Mutating a minibinder against a peptidoglycan binding domain

The target is a peptidoglycan binding domain-containing protein from Sphingomonadales.

Target sequence: MGPGIATGFLQRSLNALNRNGRDFTEIAVDRQIGGKTLAALQTFLQRRRPDGETILLKAVEALQGARYIKLAEQRPANEAFLYGWLAHRIS

Starting binder, 82 residues: QKKKKKTPEEEFELFDEMRNKAEAIVRNAPADTTTTDVLKKVVKVIEKVAKKNGMDPFDNVRVIIILIRVIVKLEKKKEKKQ

Predicted complex (target, then binder):
Amino acid sequence: MGPGIATGFLQRSLNALNRNGRDFTEIAVDRQIGGKTLAALQTFLQRRRPDGETILLKAVEALQGARYIKLAEQRPANEAFLYGWLAHRIS
Amino acid sequence: QKKKKKTPEEEFELFDEMRNKAEAIVRNAPADTTTTDVLKKVVKVIEKVAKKNGMDPFDNVRVIIILIRVIVKLEKKKEKKQ
Repeated sequence: MGPGIATGFLQRSLNALNRNGRDFTEIAVDRQIGGKTLAALQTFLQRRRPDGETILLKAVEALQGARYIKLAEQRPANEAFLYGWLAHRIS
Repeated sequence: QKKKKKTPEEEFELFDEMRNKAEAIVRNAPADTTTTDVLKKVVKVIEKVAKKNGMDPFDNVRVIIILIRVIVKLEKKKEKKQ
């Protein structure tokens, strides 16, 4: 799990919600916040009003939750991180 | 100082600092600044705050939320100009 994992979640979520490339040209999942990722984010939010913000956040949150579940399955010590994250979820 | 993990409460305060700085950038942006240019400034400020505190900002979903909300605020600001 290298740096930029949450950025990767954003990129994966944008591509998955992109209606077969309908809203923007699909982007590389490179874990970098660059111009192409920012442009895709802008376009998605503009094209998928009013609910796009909420739906995108739910997708990113789902990926983060899956990450914490996987970590807890791999090591019991990580169970506290999962519990704490669920207790303080961002939405 | 930098080997100590932050508590959840300390993390909330740090992300509040990031959000406040991002909102100030949006508020103070000249009218002819593109959304992309504002977002680049926000990313740099977030990186600076995170590095000062021993964090990777792009490995935290709360940073993604800040970026999304910045775009929404910038779109509202553009609508108000019209």

However plausible they look, all structures and binding effects here are computed predictions, not measurements.

Q: Do the binder mutations D59N and I64V together improve on the starting design, our first baseline?

A: No, predicted binding stays roughly where it was. In the loop between binder helices 2 and 3, Asp59 forms a salt bridge with target Arg67 and a hydrogen bond to the backbone of target Ile5. Asn59 gives up the salt bridge but keeps that bond and adds one to the backbone of target Gly4. In helix 3, Val64 meets target Ala6 and Leu10 just as Ile64 does. The losses and gains may cancel, and the baseline stands.

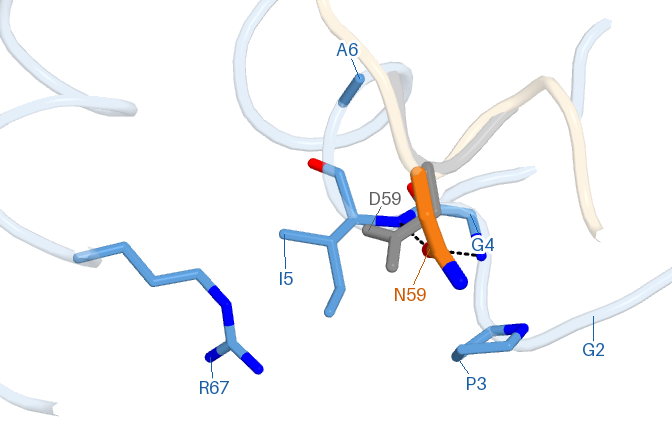
D59N near target Pro3, Gly4, Ile5 and Arg67, with the old side chain gray, the new one orange and target residues blue. Only one of the repeated predictions is pictured each time, with dashes for its possible hydrogen bonds; the description keeps to bonds found in a majority of the models.

Q: Does E75K undermine what the baseline already does well?

A: No, the variant is predicted to keep pace. Glu75, in binder helix 3, only grazes target Gln46. Lys75 lies against target Arg49, which adds contact but brings positive charges together. Repulsion may offset the extra packing, and the mutation is not kept.

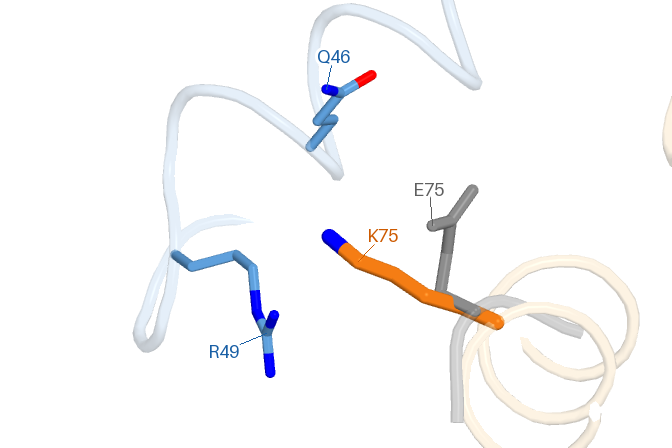
E75K with target Gln46 and Arg49.

Q: What happens to binding when the binder carries R62K?

A: Modelled binding probably stays level. Neither arginine nor lysine at this helix 3 position holds a lasting contact with the target, and the swap preserves the charge. A salt bridge appears between binder Arg69 and target Glu53 without evident benefit. The baseline is unchanged.

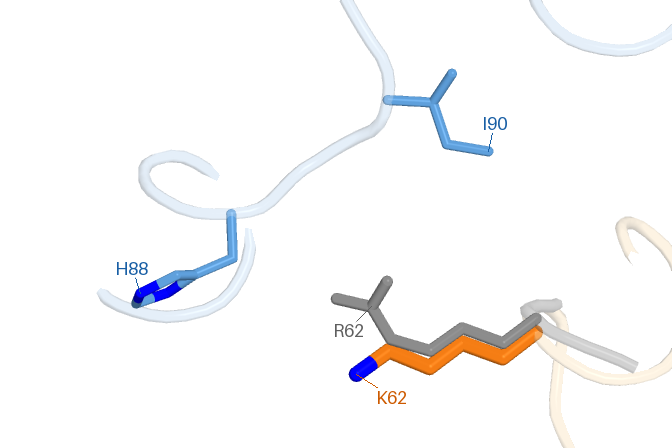
R62K with target His88 and Ile90.

Q: Characterise the effect of T36L on binding.

A: Favourable: predicted binding improves. Thr36, in binder helix 2, makes a hydrogen bond to target Gln42, whereas Leu36 rests against target Leu38. Binder Val43 now reaches Leu38 too, and the salt bridge from binder Arg69 to target Glu53 appears again. A hydrogen bond near solvent often earns little because water competes for both partners, so covering a hydrophobic leucine is plausibly the better bargain. T36L enters the baseline.

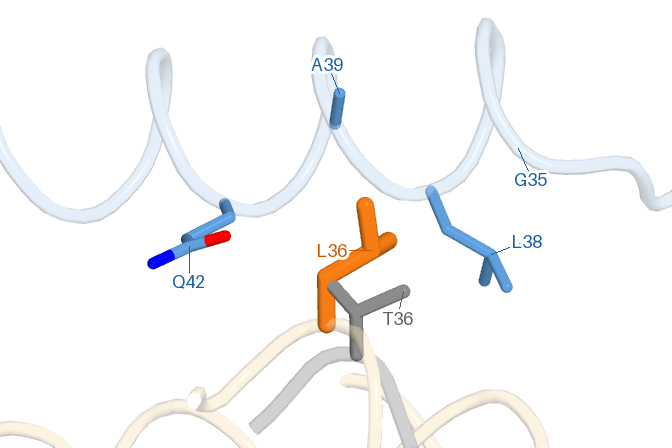
T36L with target Gly35, Leu38, Ala39 and Gln42.

Q: Does I71T turn this into a better or a worse binder?

A: A better binder, by prediction. Ile71, in helix 3, contacts target Leu41, Gln42 and Leu45. The smaller, more polar Thr71 keeps the leucines and lets go of Gln42. Nearby contacts shift: binder Ile64 gains target Val60, and binder Ile68 exchanges target Leu41 for Leu10. Threonine shows no new hydrogen bond to the target, so one possible explanation is that less bulk lets the helix settle more comfortably. I71T is carried forward with T36L.

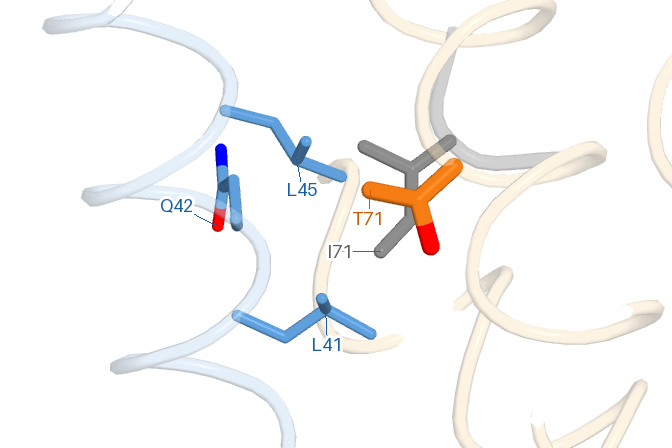
I71T with target Leu41, Gln42 and Leu45.

Q: I would value your view on L67N with E79Q: does the pair make the binder stick better?

A: No, it makes predicted binding far worse. Both positions lie in binder helix 3. Leu67 sits against target Ile33, while Asn67 merely brushes Ile33 and Leu41. Glu79 forms a salt bridge with target Arg49, which Gln79 reduces to a neutral hydrogen bond. Placing an amide in hydrophobic surroundings and removing a charge pair could each be costly, and this variant cannot divide the blame. Both mutations are dropped.

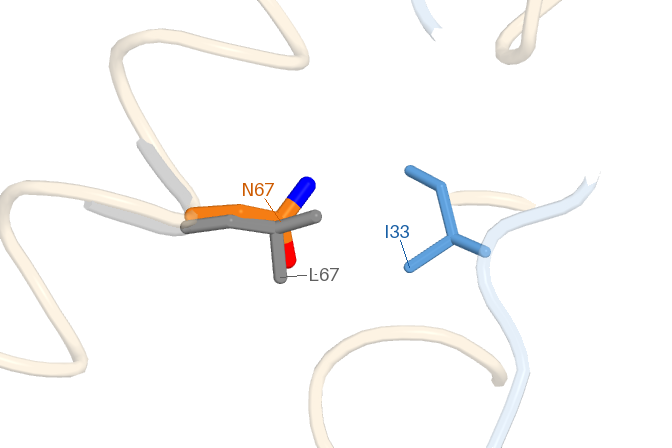
L67N with target Ile33.

Q: Does L39M undermine the baseline's hold on the target?

A: No, it keeps pace in the prediction. Leu39, in binder helix 2, touches target Leu38, and the longer, more flexible Met39 also reaches target Leu41. Either hydrophobic side chain seems adequate here, and the added reach brings no clear gain. Leucine stays.

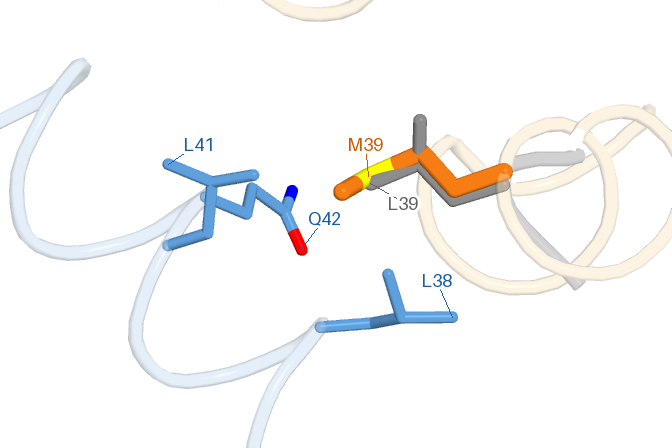
L39M with target Leu38, Leu41 and Gln42.

Q: What happens to binding with N60F?

A: Modelled binding probably deteriorates. Asn60, in the binder loop, has only a glancing contact with target Ala6. Phe60 meets target Pro3, Ala6 and Ile33, but the binder now sits in a different pose. The ring may be too bulky for the original arrangement, so its new contacts need not add up to a better interface. The mutation is discarded.

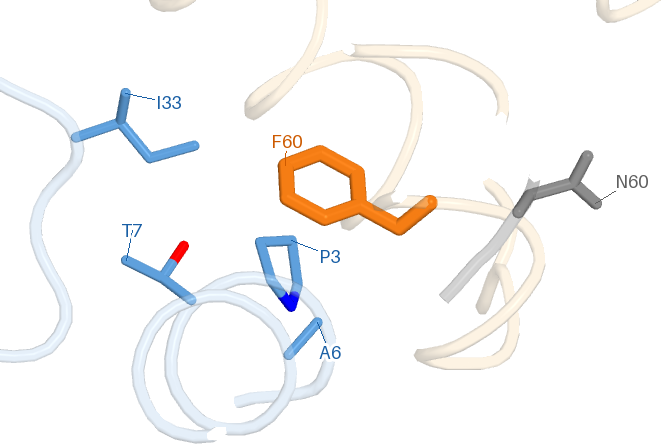
N60F with target Pro3, Ala6, Thr7 and Ile33, the old binder laid onto the new pose.

Q: How would you characterise the effect of K40Y?

A: Neutral: predicted binding is essentially unaltered. Lys40, in binder helix 2, skims target Gly35 and Leu38. Tyr40 lies against both and forms a hydrogen bond with the Gly35 backbone. The contacts look richer, and they do not explain why no gain follows. The baseline retains lysine.

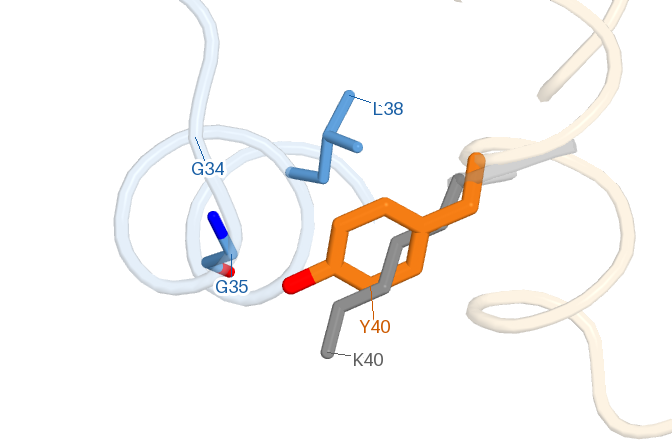
K40Y with target Gly34, Gly35 and Leu38.

Q: Could you assess whether V70L gives a better or a worse binder?

A: Neither; it is predicted to stay comparable. This helix 3 position does not engage the target with either side chain. Elsewhere, binder Leu67 loses its contact with target Ile33 and binder Arg62 comes near the like-charged target Arg89, with no apparent net cost. The mutation is not adopted.

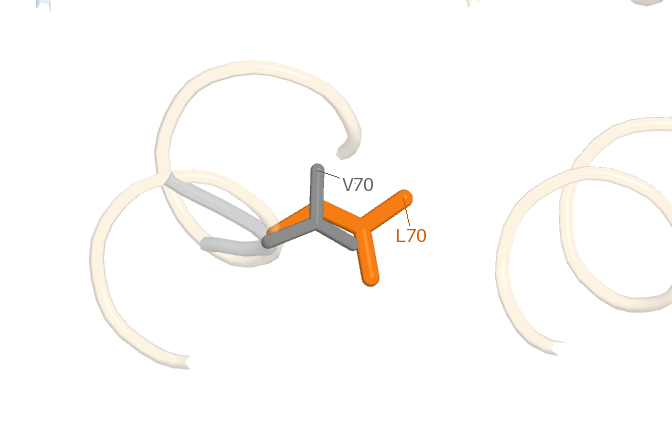
V70L, with no target residue close enough to draw.

Q: In your view, do D59G and E75I together make the binder stick better?

A: Yes, they improve predicted binding. In the loop, Gly59 gives up the hydrogen bond from Asp59 to the backbone of target Ile5 and only brushes target Gly4, Ile5 and Ala6. In helix 3, Glu75, which in this baseline bonds to target Gln42, becomes an isoleucine nestled against target Gln42, Leu45 and Gln46. Binder Leu67 also gains target Leu38 and Leu41, while binder Ile64 loses target Val60.

Isoleucine may extend the hydrophobic interface over Leu45, and glycine may let the loop bend more easily, but neither is tested alone. Both join T36L and I71T in the baseline.

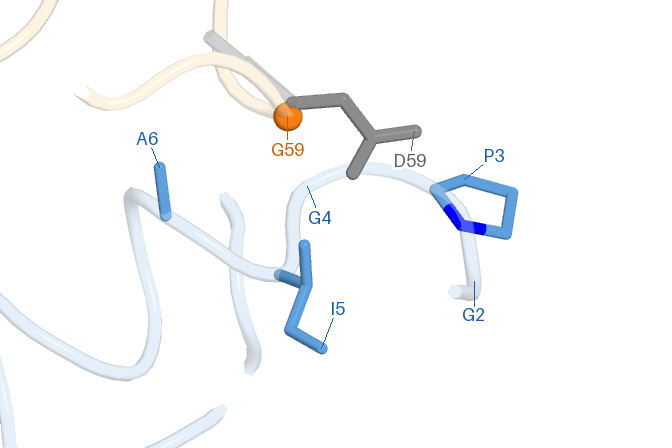
D59G with target Gly2, Pro3, Gly4, Ile5 and Ala6.

Q: Does V70L, made on this updated baseline, undermine it?

A: No, it is again predicted to keep pace. Binder position 70 still stays clear of the target as either valine or leucine, which probably explains the same result in both backgrounds. Valine remains.

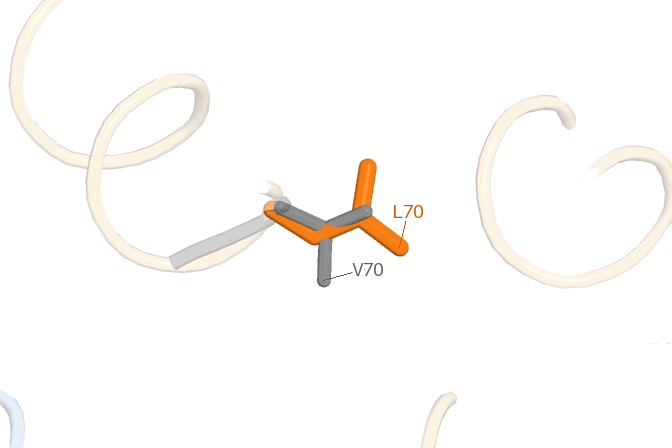
V70L on the updated baseline, with no target residue near enough to show.

Q: What becomes of binding when the binder carries N60S?

A: It probably stays level, according to the prediction. Ser60 grazes target Ala6 just as Asn60 does. Taken with N60F, this suggests that the loop position accepts small polar residues more readily than a large ring. The baseline keeps asparagine.

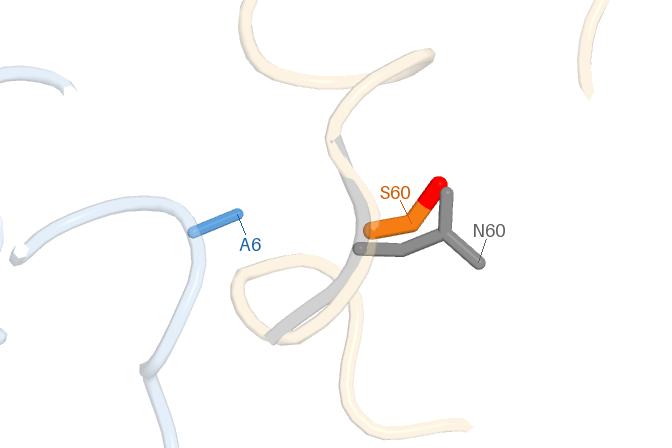
N60S with target Ala6.

Q: Characterise what V72A does to binding.

A: Neutral: computed binding is about the same. Val72, in binder helix 3, touches target Leu45 and Glu53, and Ala72 retains only Glu53. Binder Thr71 and Ile75 also cover Leu45, which may make the lost contact dispensable. The mutation is not kept.

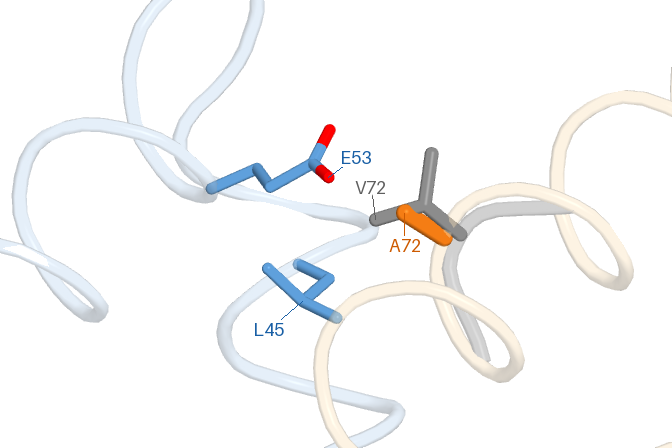
V72A with target Leu45 and Glu53.

Q: Is the binder better or worse with D37G and V72A combined?

A: Neither; predicted binding stays comparable. Ala72 again keeps target Glu53 and loses target Leu45. Position 37, in binder helix 2, has no persistent contact with the target as aspartate or glycine. Glycine often destabilises a helix, but no penalty shows here. The baseline holds.

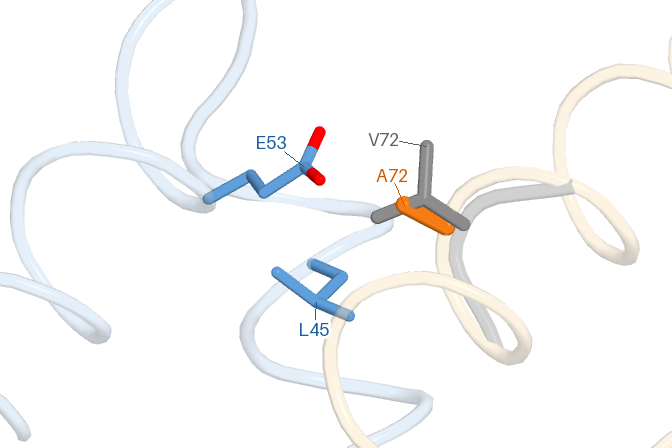
V72A, in the variant that also carries D37G, with target Leu45 and Glu53.

Q: May I have your view on whether I68M with E79Q strengthens binding?

A: No, the pair makes predicted binding worse. Ile68, in binder helix 3, fits against target Leu10, Leu56 and Leu57. Met68 keeps Leu56 and Leu57 but trades Leu10 for target Glu53, a less natural partner for a nonpolar chain. Gln79 once more replaces the salt bridge to target Arg49 with a hydrogen bond. Both variants containing E79Q lose ground, which casts suspicion on it, although its partner mutations could be responsible. Neither change is retained.

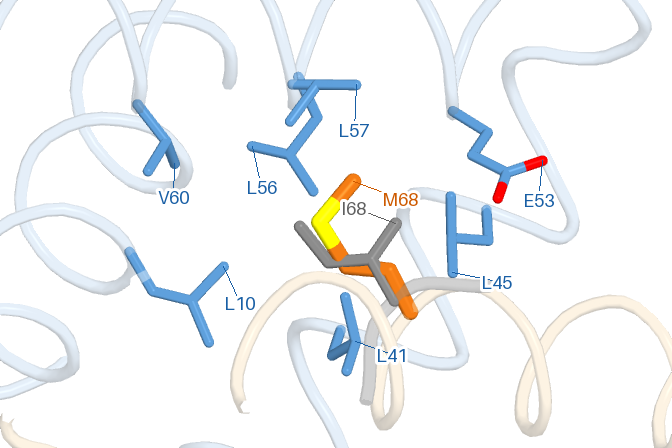
I68M with target Leu10, Leu41, Leu45, Glu53, Leu56, Leu57 and Val60.

Q: Does F12Q undermine what the baseline does well?

A: No, its predicted binding keeps pace. Position 12 lies in binder helix 1, and neither side chain makes a stable contact with the target. Elsewhere, binder Leu36 gains target Ala39 and binder Val61 gains target Ala6, while binder Ile75 loses target Gln42. These shifts seem to matter little, and Phe12 stays.

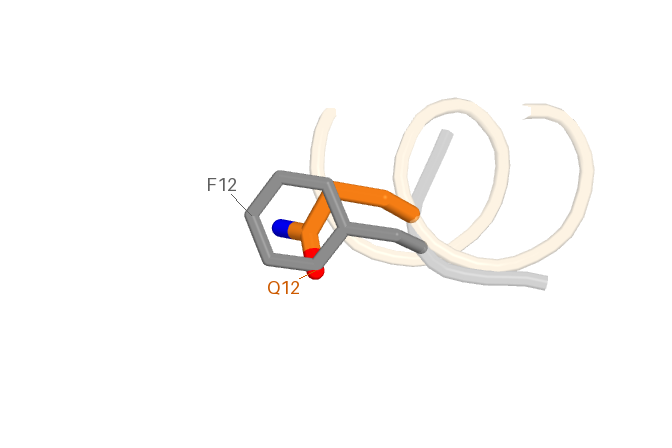
F12Q, with no target residue within drawing range.

The best design overall carries T36L, D59G, I71T and E75I. It is predicted to bind far better than the starting design, and its interface is modelled with confidence.

Final binder: QKKKKKTPEEEFELFDEMRNKAEAIVRNAPADTTTLDVLKKVVKVIEKVAKKNGMDPFGNVRVIIILIRVTVKLIKKKEKKQ

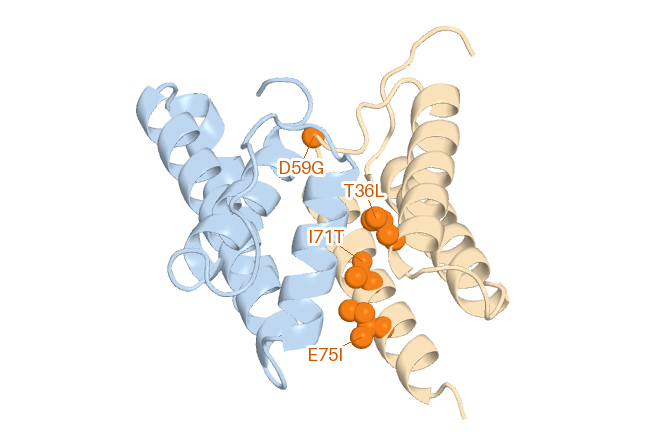
The final complex, with the target pale blue, the binder pale orange and side chains that differ from the start as orange spheres.

For this target, the predictions favour a broad hydrophobic face built from two binder helices. In helix 2, Leu36, Leu39 and Val43 gather around target Leu38, with leucine preferred to threonine at 36. In helix 3, Val61, Ile64, Ile65 and Ile68 cover the patch around target Ala6, Phe9, Leu10, Leu56, Leu57 and Val60, while Leu67 meets target Ile33, Leu38 and Leu41. Beside target Leu45, the favoured design has the compact Thr71 and the hydrophobic Ile75, the latter introduced together with Gly59.

Polar contacts flank this face. Binder Asp56 and Phe58 form hydrogen bonds to the target backbone at Gly4, Ala6 and Thr7, and binder Glu79 pairs with target Arg49. The predictions argue against a bulky ring at binder position 60, and against neutralising Glu79 together with either asparagine at 67 or methionine at 68. The substitutions tried at binder positions 12, 37, 62 and 70, which do not engage the target, offer no predicted gain.